# Swapping residues in an antibody Fv against an Arm DNA-binding domain-containing protein

The target is an Arm DNA-binding domain-containing protein from *Myroides odoratimimus*.

Target sequence: MMKTSLKIVLKKTKLSDGTYPINLRVTINRRSKFYKTPYSTAPKFWNAKVGEFTSKFPNFLQANRILSTLKQDASKVLDLMIEQEKEFTLEVFDSLLRPEKVCFNPRYPRVF

Starting Fv, numbered sequentially along each chain: VH: QVQLVQSGAEVKKPGASVKVSCKASGYTDRNYYIHWVRQAPGQGLEWMGEIFPDTGILNYNEKFKSRVTMTRDTSTSTVYMELSSLRSEDTAVYYCARSHYSYGLDLWGQGTTVTVSS VL: DIQMTQSPSSLSASVGDRVTITCRASQGDDDDFAWYQQKPGKAPKLLIYSADFRYTGVPSRFSGSGSGTDFTFTISSLQPEDIATYYCQQEDPHSSTFGQGTKLEIK

Predicted structure:
Amino acid sequence: MMKTSLKIVLKKTKLSDGTYPINLRVTINRRSKFYKTPYSTAPKFWNAKVGEFTSKFPNFLQANRILSTLKQDASKVLDLMIEQEKEFTLEVFDSLLRPEKVCFNPRYPRVF
Amino acid sequence: QVQLVQSGAEVKKPGASVKVSCKASGYTDRNYYIHWVRQAPGQGLEWMGEIFPDTGILNYNEKFKSRVTMTRDTSTSTVYMELSSLRSEDTAVYYCARSHYSYGLDLWGQGTTVTVSS
Amino acid sequence: DIQMTQSPSSLSASVGDRVTITCRASQGDDDDFAWYQQKPGKAPKLLIYSADFRYTGVPSRFSGSGSGTDFTFTISSLQPEDIATYYCQQEDPHSSTFGQGTKLEIK
Repeated sequence: MMKTSLKIVLKKTKLSDGTYPINLRVTINRRSKFYKTPYSTAPKFWNAKVGEFTSKFPNFLQANRILSTLKQDASKVLDLMIEQEKEFTLEVFDSLLRPEKVCFNPRYPRVF
Repeated sequence: QVQLVQSGAEVKKPGASVKVSCKASGYTDRNYYIHWVRQAPGQGLEWMGEIFPDTGILNYNEKFKSRVTMTRDTSTSTVYMELSSLRSEDTAVYYCARSHYSYGLDLWGQGTTVTVSS
Repeated sequence: DIQMTQSPSSLSASVGDRVTITCRASQGDDDDFAWYQQKPGKAPKLLIYSADFRYTGVPSRFSGSGSGTDFTFTISSLQPEDIATYYCQQEDPHSSTFGQGTKLEIK
């Protein structure tokens, strides 16, 4: 049984302004990697059980939409890994999440 | 192909301001940050701050916070860095660079040379 | 304020040598570390991110390792085209600090 988890969390390390960074935690087989979001907040604005802002946070709808999009993108990568029978590692996940920059020009060799 | 193209070189007097542009092209993903990093002649890299263009959320290096303003124009996929109250020690090459999530700065502009001289 | 110590400041080695560069950060997460190569007159290029992930297209002779506050960048067999200045970077959420750089030369 493969063990995978996607959760949006407050990191434990406080920023200089007293807020905590919000990251997507991706766990594959007991190894985790944190993916940065544009948000940080105080715990009173954060619903840790759901992984989203409470309605007390200004612009919480926009913020939660952005966080949901990130989690959805990560979920699609996991689904792709299953469909294509990829090795379930953070390295494979990370490579599939990252958009490839490929310059194709007939005059020049393909860039890997 | 994703590119970051910066505005041209600037020569300024002490006390003036400079505004450098960074135009992103070839993007299909809106979940990226644009960072500004400068490099004085013969010196190392110095991070100035970042902007998340989709929302305009900003993080400045405290060293520059009182003098730097970063903005964006989403209609042209362009971000700007303005540095005010220029001093001779602000003479540097100013780079914009992109990151997605925690991938590091994987795409860099060509750099903009700013020279501050009396 | 985060302190970053990169060593050595300069290094001379022969083609084929193993090269090791280190960075020590005063604080940070284990996976918030990157390594860059910069050649004169050029923008830096990302080599390693998240401490030990090799960026797409980077030759396998380049590697990173480390955890906590101590990070190491290694070139397993130095090539002539590896002459450059190398920088580490700590990527804390919403802030960043670069090391002072290591100038690498070939004997």

All structures and outcomes here are computed predictions, unverified by measurement.

## VH I to V at position 57 and Y to D at position 101

Once these swaps are introduced, the predicted interaction weakens sharply, so the starting design remains the reference. Originally, VH I57 rests on target P38 and Y39, and VH Y101 on target Y35, L70 and L97. The mutant cannot be placed reliably. Burying aspartate among those greasy residues is probably costly, though the shorter valine may contribute.

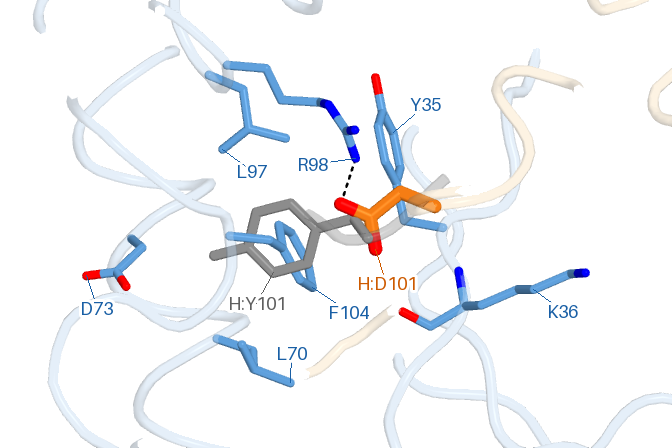
VH Y to D at position 101 near target Y35, L70 and L97, with the old side chain gray, the new orange and the target blue. Only one of the repeated predictions is pictured each time, with dashes for its possible hydrogen bonds; the text counts only contacts that most of the models share.

## VH Y to N at position 33, VL Y to F at position 49

This mutant's predicted engagement fades severely, and it is discarded. VH Y33 normally lies against target K36 and P38 and hydrogen-bonds to the T37 backbone, while VL Y49 hydrogen-bonds to target D94. No dependable pose emerges, so losing either the first ring or the second's hydroxyl could be responsible.

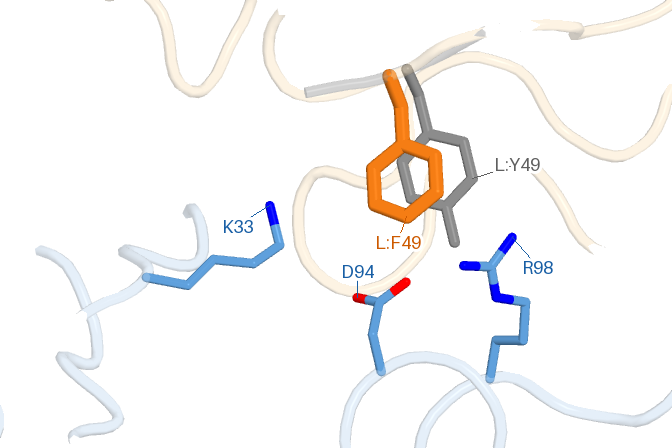
VL Y to F at position 49, with target K33, D94 and R98.

## VH Y to M at position 101, VL P to D at position 93

With these swaps in place, the binder is expected to bind better, and it becomes the reference. VH M101 keeps the tyrosine's partners, reaches target L24 and forms a backbone hydrogen bond with K36 as the pose shifts. Flexible methionine may fit this hydrophobic patch more closely.

VL D93 retains target P21, adding a salt bridge to K11 and a hydrogen bond to N23. Either swap could account for the gain.

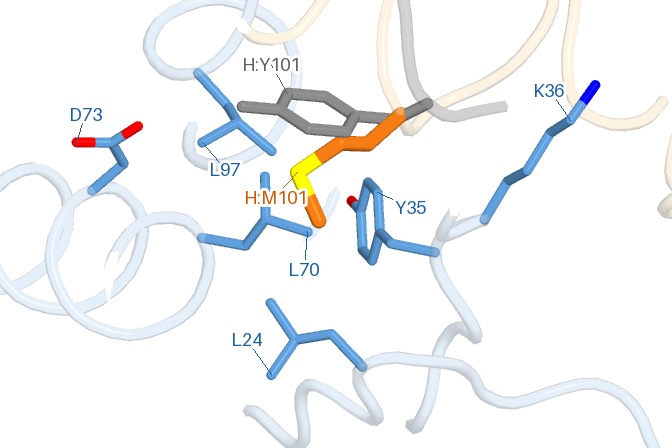
VH Y to M at position 101, with target L24, Y35, L70 and L97.

## VH S to W at position 102 and L to W at position 107

Introducing both tryptophans lowers predicted affinity, so the reference stands. VH W102 gives up serine's hydrogen bond to target D94 and settles against L24, Y35 and L97, while VH M101 loses target L24 and Y35. The bulky ring seems to displace its neighbour. VH position 107 makes no lasting contact either way.

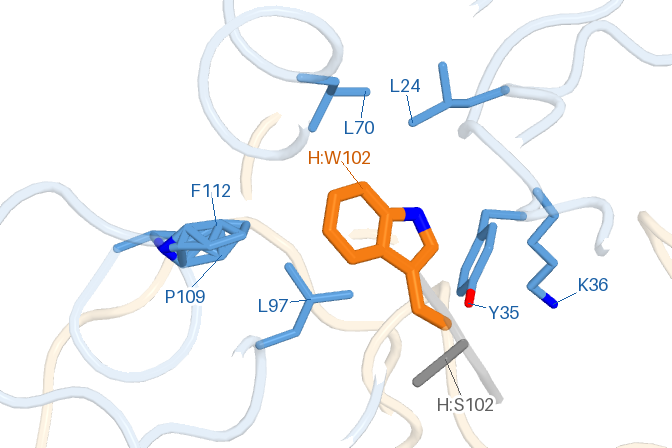
VH S to W at position 102, with target L24, Y35 and L97.

## VH D to E at position 29 and Y to R at position 33

Once this pair is introduced, the modelled interaction weakens, and neither swap is kept. VH R33 puts a positive charge beside target K36 and loses the tyrosine's hold on P38 and the T37 backbone. That probably outweighs any benefit at VH position 29, which trades an unfavourable approach to target D73 for contact with P99.

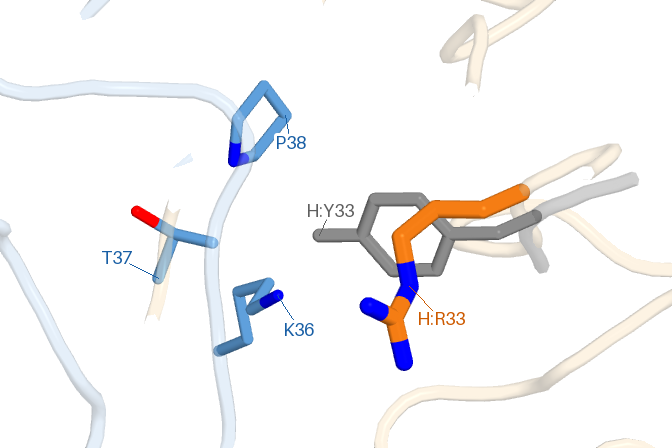
VH Y to R at position 33, with target K36, T37 and P38.

## VH H to G at position 100 and Y to R at position 103

This mutant's predicted engagement intensifies greatly, making it the reference. VH G100 sheds histidine's contacts with target L97 and P99 and only grazes K36. VH R103 keeps the contact with target K36 and the backbone hydrogen bond to target R98, and adds a bond to the F34 backbone, despite nearing positive K11.

Glycine may let CDR-H3 settle more comfortably while arginine reaches a new partner, but their contributions cannot be separated.

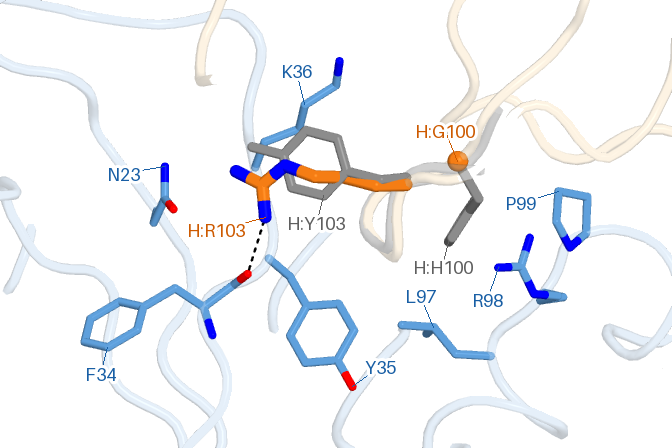
VH H to G at position 100 and Y to R at position 103, with target F34, K36 and R98.

## VL D to S at position 29 and D to G at position 93

With both aspartates gone, the binder is expected to bind about as well, and the reference stays. VL D29 only brushes target T13, and serine finds no steady partner. VL G93 loses the contacts with target K11, P21 and N23, suggesting that they are dispensable or that the shifted pose compensates.

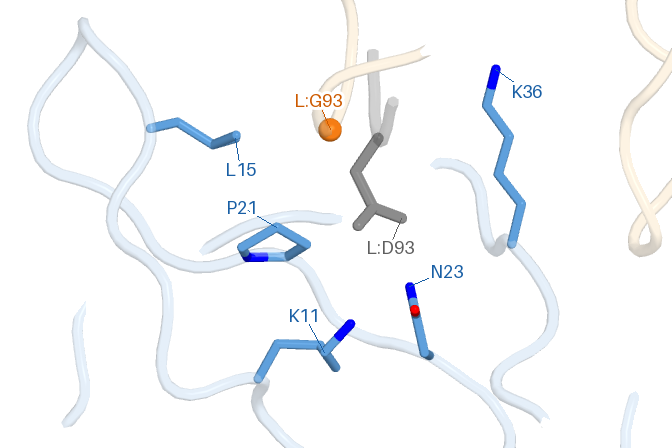
VL D to G at position 93, with target K11, P21 and N23.

## VH D to E at position 29, VL D to E at position 32

Lengthening these acids leaves predicted affinity essentially unchanged, and neither is kept. VH E29 escapes the like charge of target D73, while VL E32 turns a glancing contact with target K33 into a salt bridge. Such bridges often yield little, because water already stabilises the separate charges.

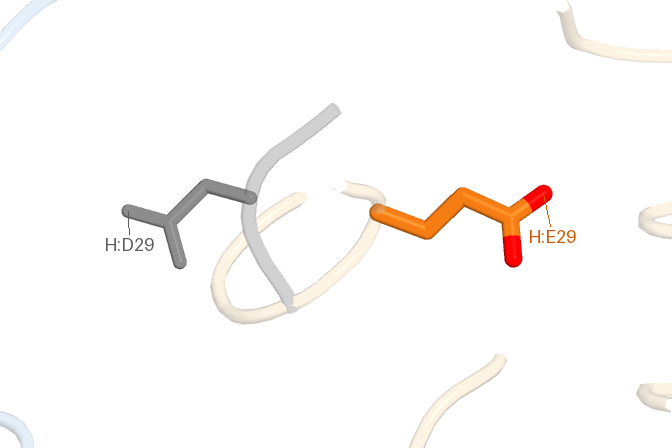
VH D to E at position 29, with the old binder overlaid on the new pose and no target residue close enough to draw.

## VH T to F at position 28, VL D to E at position 30

Once these swaps are made, the predicted interaction persists much as before, and the reference holds. VH position 28 goes from skimming target F104 to skimming R110 and V111, probably burying little of the ring. VL E30 turns a faint contact with target K11 into a salt bridge, without evident benefit.

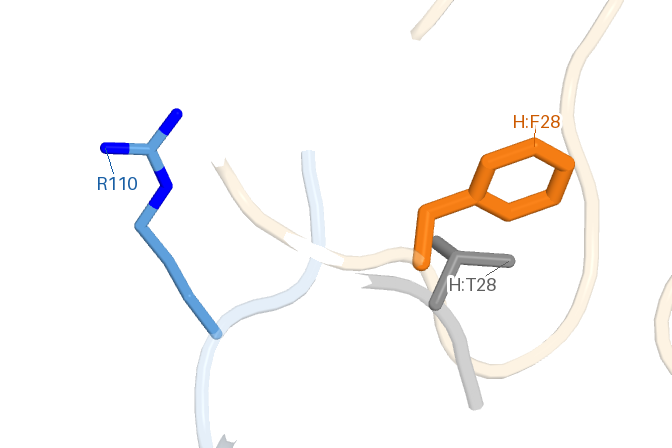
VH T to F at position 28, with target R110.

## VH Y to H at position 33 and R to L at position 103

This mutant's modelled engagement falls steeply, and it is dropped. VH H33 keeps none of the tyrosine's contacts, despite being aromatic. VH L103 loses target F34 and K36 and only brushes R98. Loosening two grips around target K36 together probably explains the size of the loss.

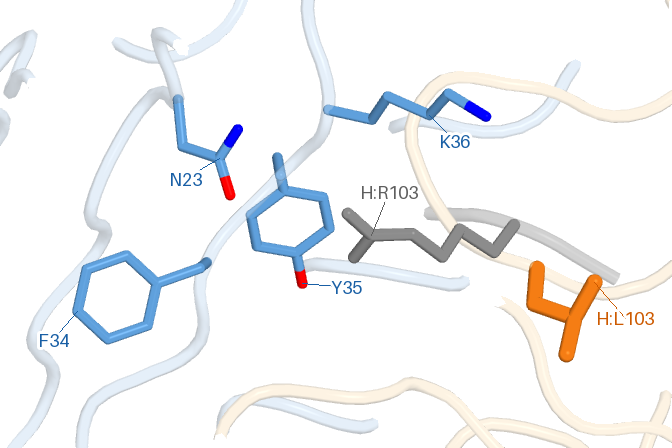
VH R to L at position 103, with target F34, Y35 and K36.

## VH R to M at position 98, VL D to Q at position 93

With these charges removed, the binder is expected to bind similarly, so the reference remains. VH M98 loses arginine's contact with target P99 and salt bridge to E100. VL Q93 loses the bridge to target K11, but keeps P21 and N23 and adds L15. New packing in the shifted pose may offset the losses.

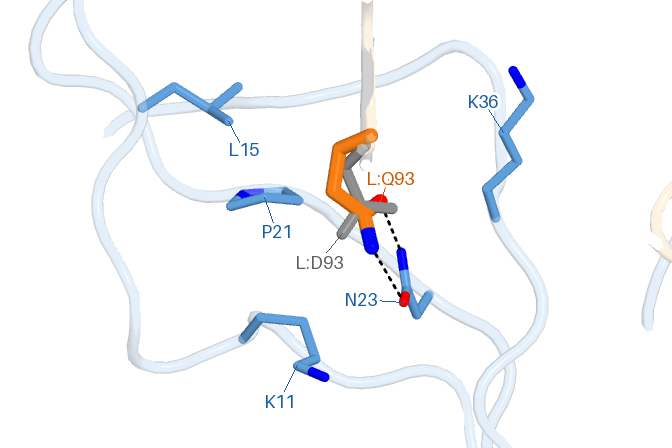
VL D to Q at position 93, with target L15, P21 and N23.

## VH Y to D at position 32 and Y to E at position 33

Introducing these acids reduces predicted affinity, and both are set aside. VH position 32 has little contact before or after. VH E33 gains a salt bridge to target K36 but loses P38 and the T37 backbone, suggesting that a complementary charge cannot replace tyrosine's packing and hydrogen bond.

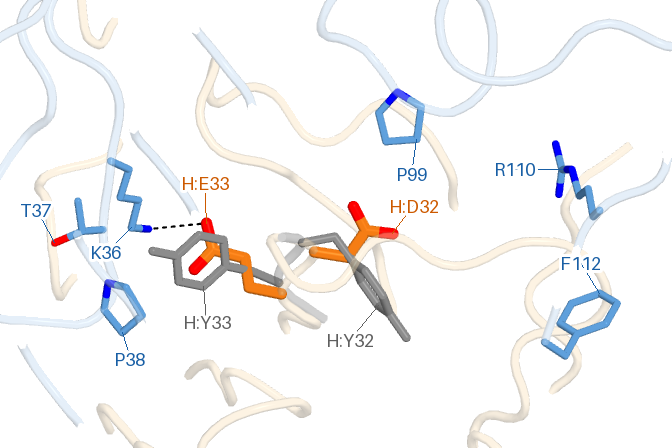
VH Y to D at position 32 and Y to E at position 33, with target K36, P38 and P99.

## VH D to N at position 54 and T to V at position 55

Once these swaps are introduced, the predicted interaction strengthens, and this mutant becomes the reference. Where VH T55 only grazes target Y39 and I66, valine sits against Q62 and I66. VH N54 now brushes target I66 too. A less polar, uncharged CDR-H2 tip plausibly suits that isoleucine, even though VH N31 loses its hydrogen bond to target D73.

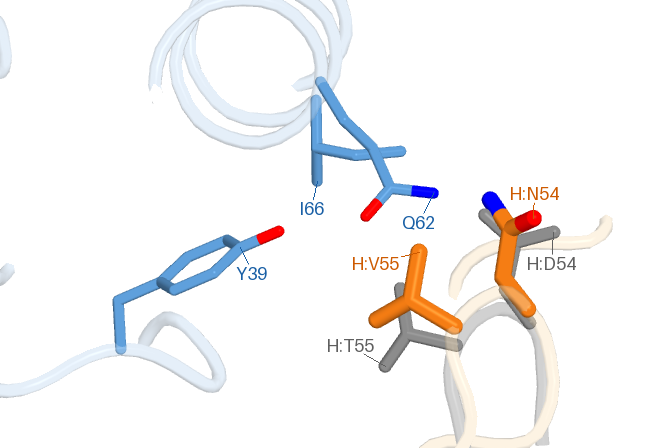
VH D to N at position 54 and T to V at position 55, with target Y39, Q62 and I66.

## VH D to Y at position 29 and S to G at position 102

This mutant's predicted engagement remains steady, and it is not carried forward. VH Y29 replaces repulsion from target D73 with a hydrogen bond and also meets P99 and V102. VH G102 loses target D94 and R98 but bonds to K33 through its backbone. Gains and losses may cancel as the pose shifts.

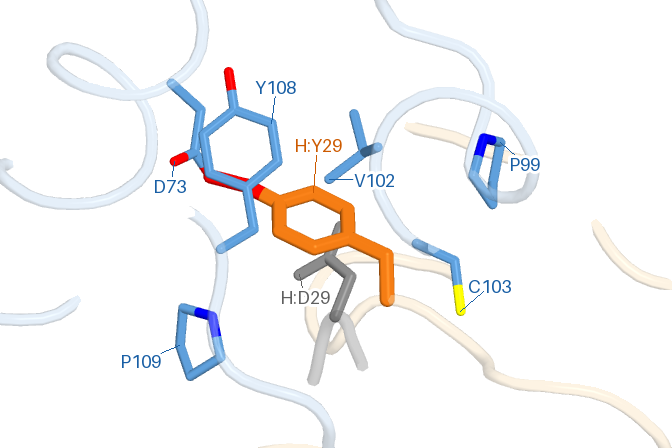
VH D to Y at position 29, with target D73, P99 and V102.

## VH F to L at position 52, VL H to T at position 94

With both rings replaced, the binder is expected to bind worse, so the reference stands. VH L52 still meets target P38, but VL T94 loses target S40 and the T37 backbone bond and scarcely reaches L15. The pose moves and VH Y33 loses target T37 and P38, so one or both rings may help position that tyrosine.

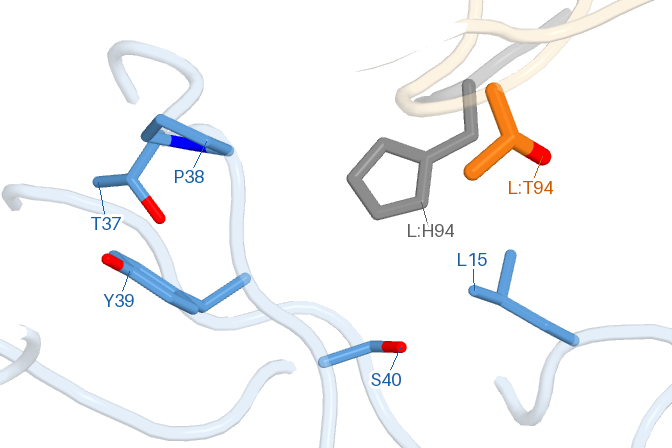
VL H to T at position 94, with target L15, T37 and S40.

## VL S to M at position 50 and D to Y at position 52

Introducing this pair leaves predicted affinity about level, and the reference stays. VL M50 exchanges a hydrogen bond to target K33 for packing against Y35. VL position 52, previously free, now grazes target K33. VL D31 gains a salt bridge to that lysine, perhaps compensating for the lost bond.

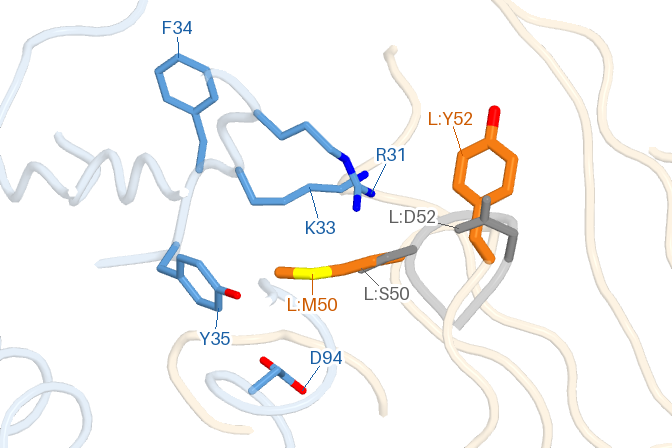
VL S to M at position 50 and D to Y at position 52, with target K33 and Y35.

## VL F to R at position 53 and E to Y at position 91

Once these swaps are made, the modelled interaction weakens, and neither is kept. VL F53 spreads across target K33, L90, E91 and D94, whereas arginine retains only target E91. VL Y91 loses glutamate's salt bridge to target K36, and VL Y49 no longer hydrogen-bonds to target D94. Any of these losses could matter.

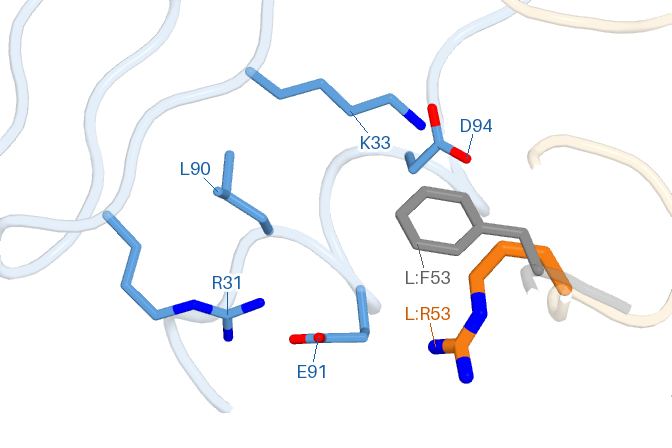
VL F to R at position 53, with target K33, L90, E91 and D94.

## The final design and what this target wants

The best design is predicted to bind far better than the start. It carries VH N54, V55, G100, M101 and R103, plus VL D93.

Final sequence: VH: QVQLVQSGAEVKKPGASVKVSCKASGYTDRNYYIHWVRQAPGQGLEWMGEIFPNVGILNYNEKFKSRVTMTRDTSTSTVYMELSSLRSEDTAVYYCARSGMSRGLDLWGQGTTVTVSS VL: DIQMTQSPSSLSASVGDRVTITCRASQGDDDDFAWYQQKPGKAPKLLIYSADFRYTGVPSRFSGSGSGTDFTFTISSLQPEDIATYYCQQEDDHSSTFGQGTKLEIK

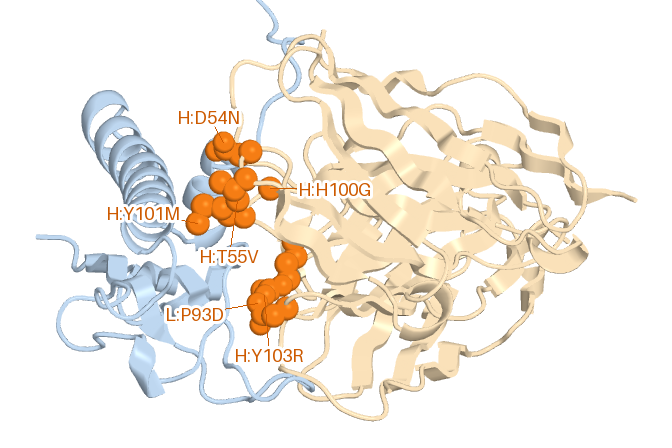
The final complex, with the target pale blue, the binder pale orange and side chains that differ from the start as orange spheres.

The predictions favor a binder that surrounds target Y35 to P38. VH position 33 appears to need tyrosine, since every mutant replacing it fares worse. In CDR-H3, they favor flexible, hydrophobic VH M101 against target L24, Y35 and L70, a small residue at VH position 102, and VH G100 paired with R103. Near target I66, they favor neutral VH N54 with nonpolar V55.

They also support keeping the rings of VH F52 and VL Y49, F53 and H94, and the acid VL E91 facing target K36. They argue against an acid at VH position 101, bulk at VH position 102, and relying on extra peripheral salt bridges. Because every mutant carries two swaps, each single-position preference remains an inference.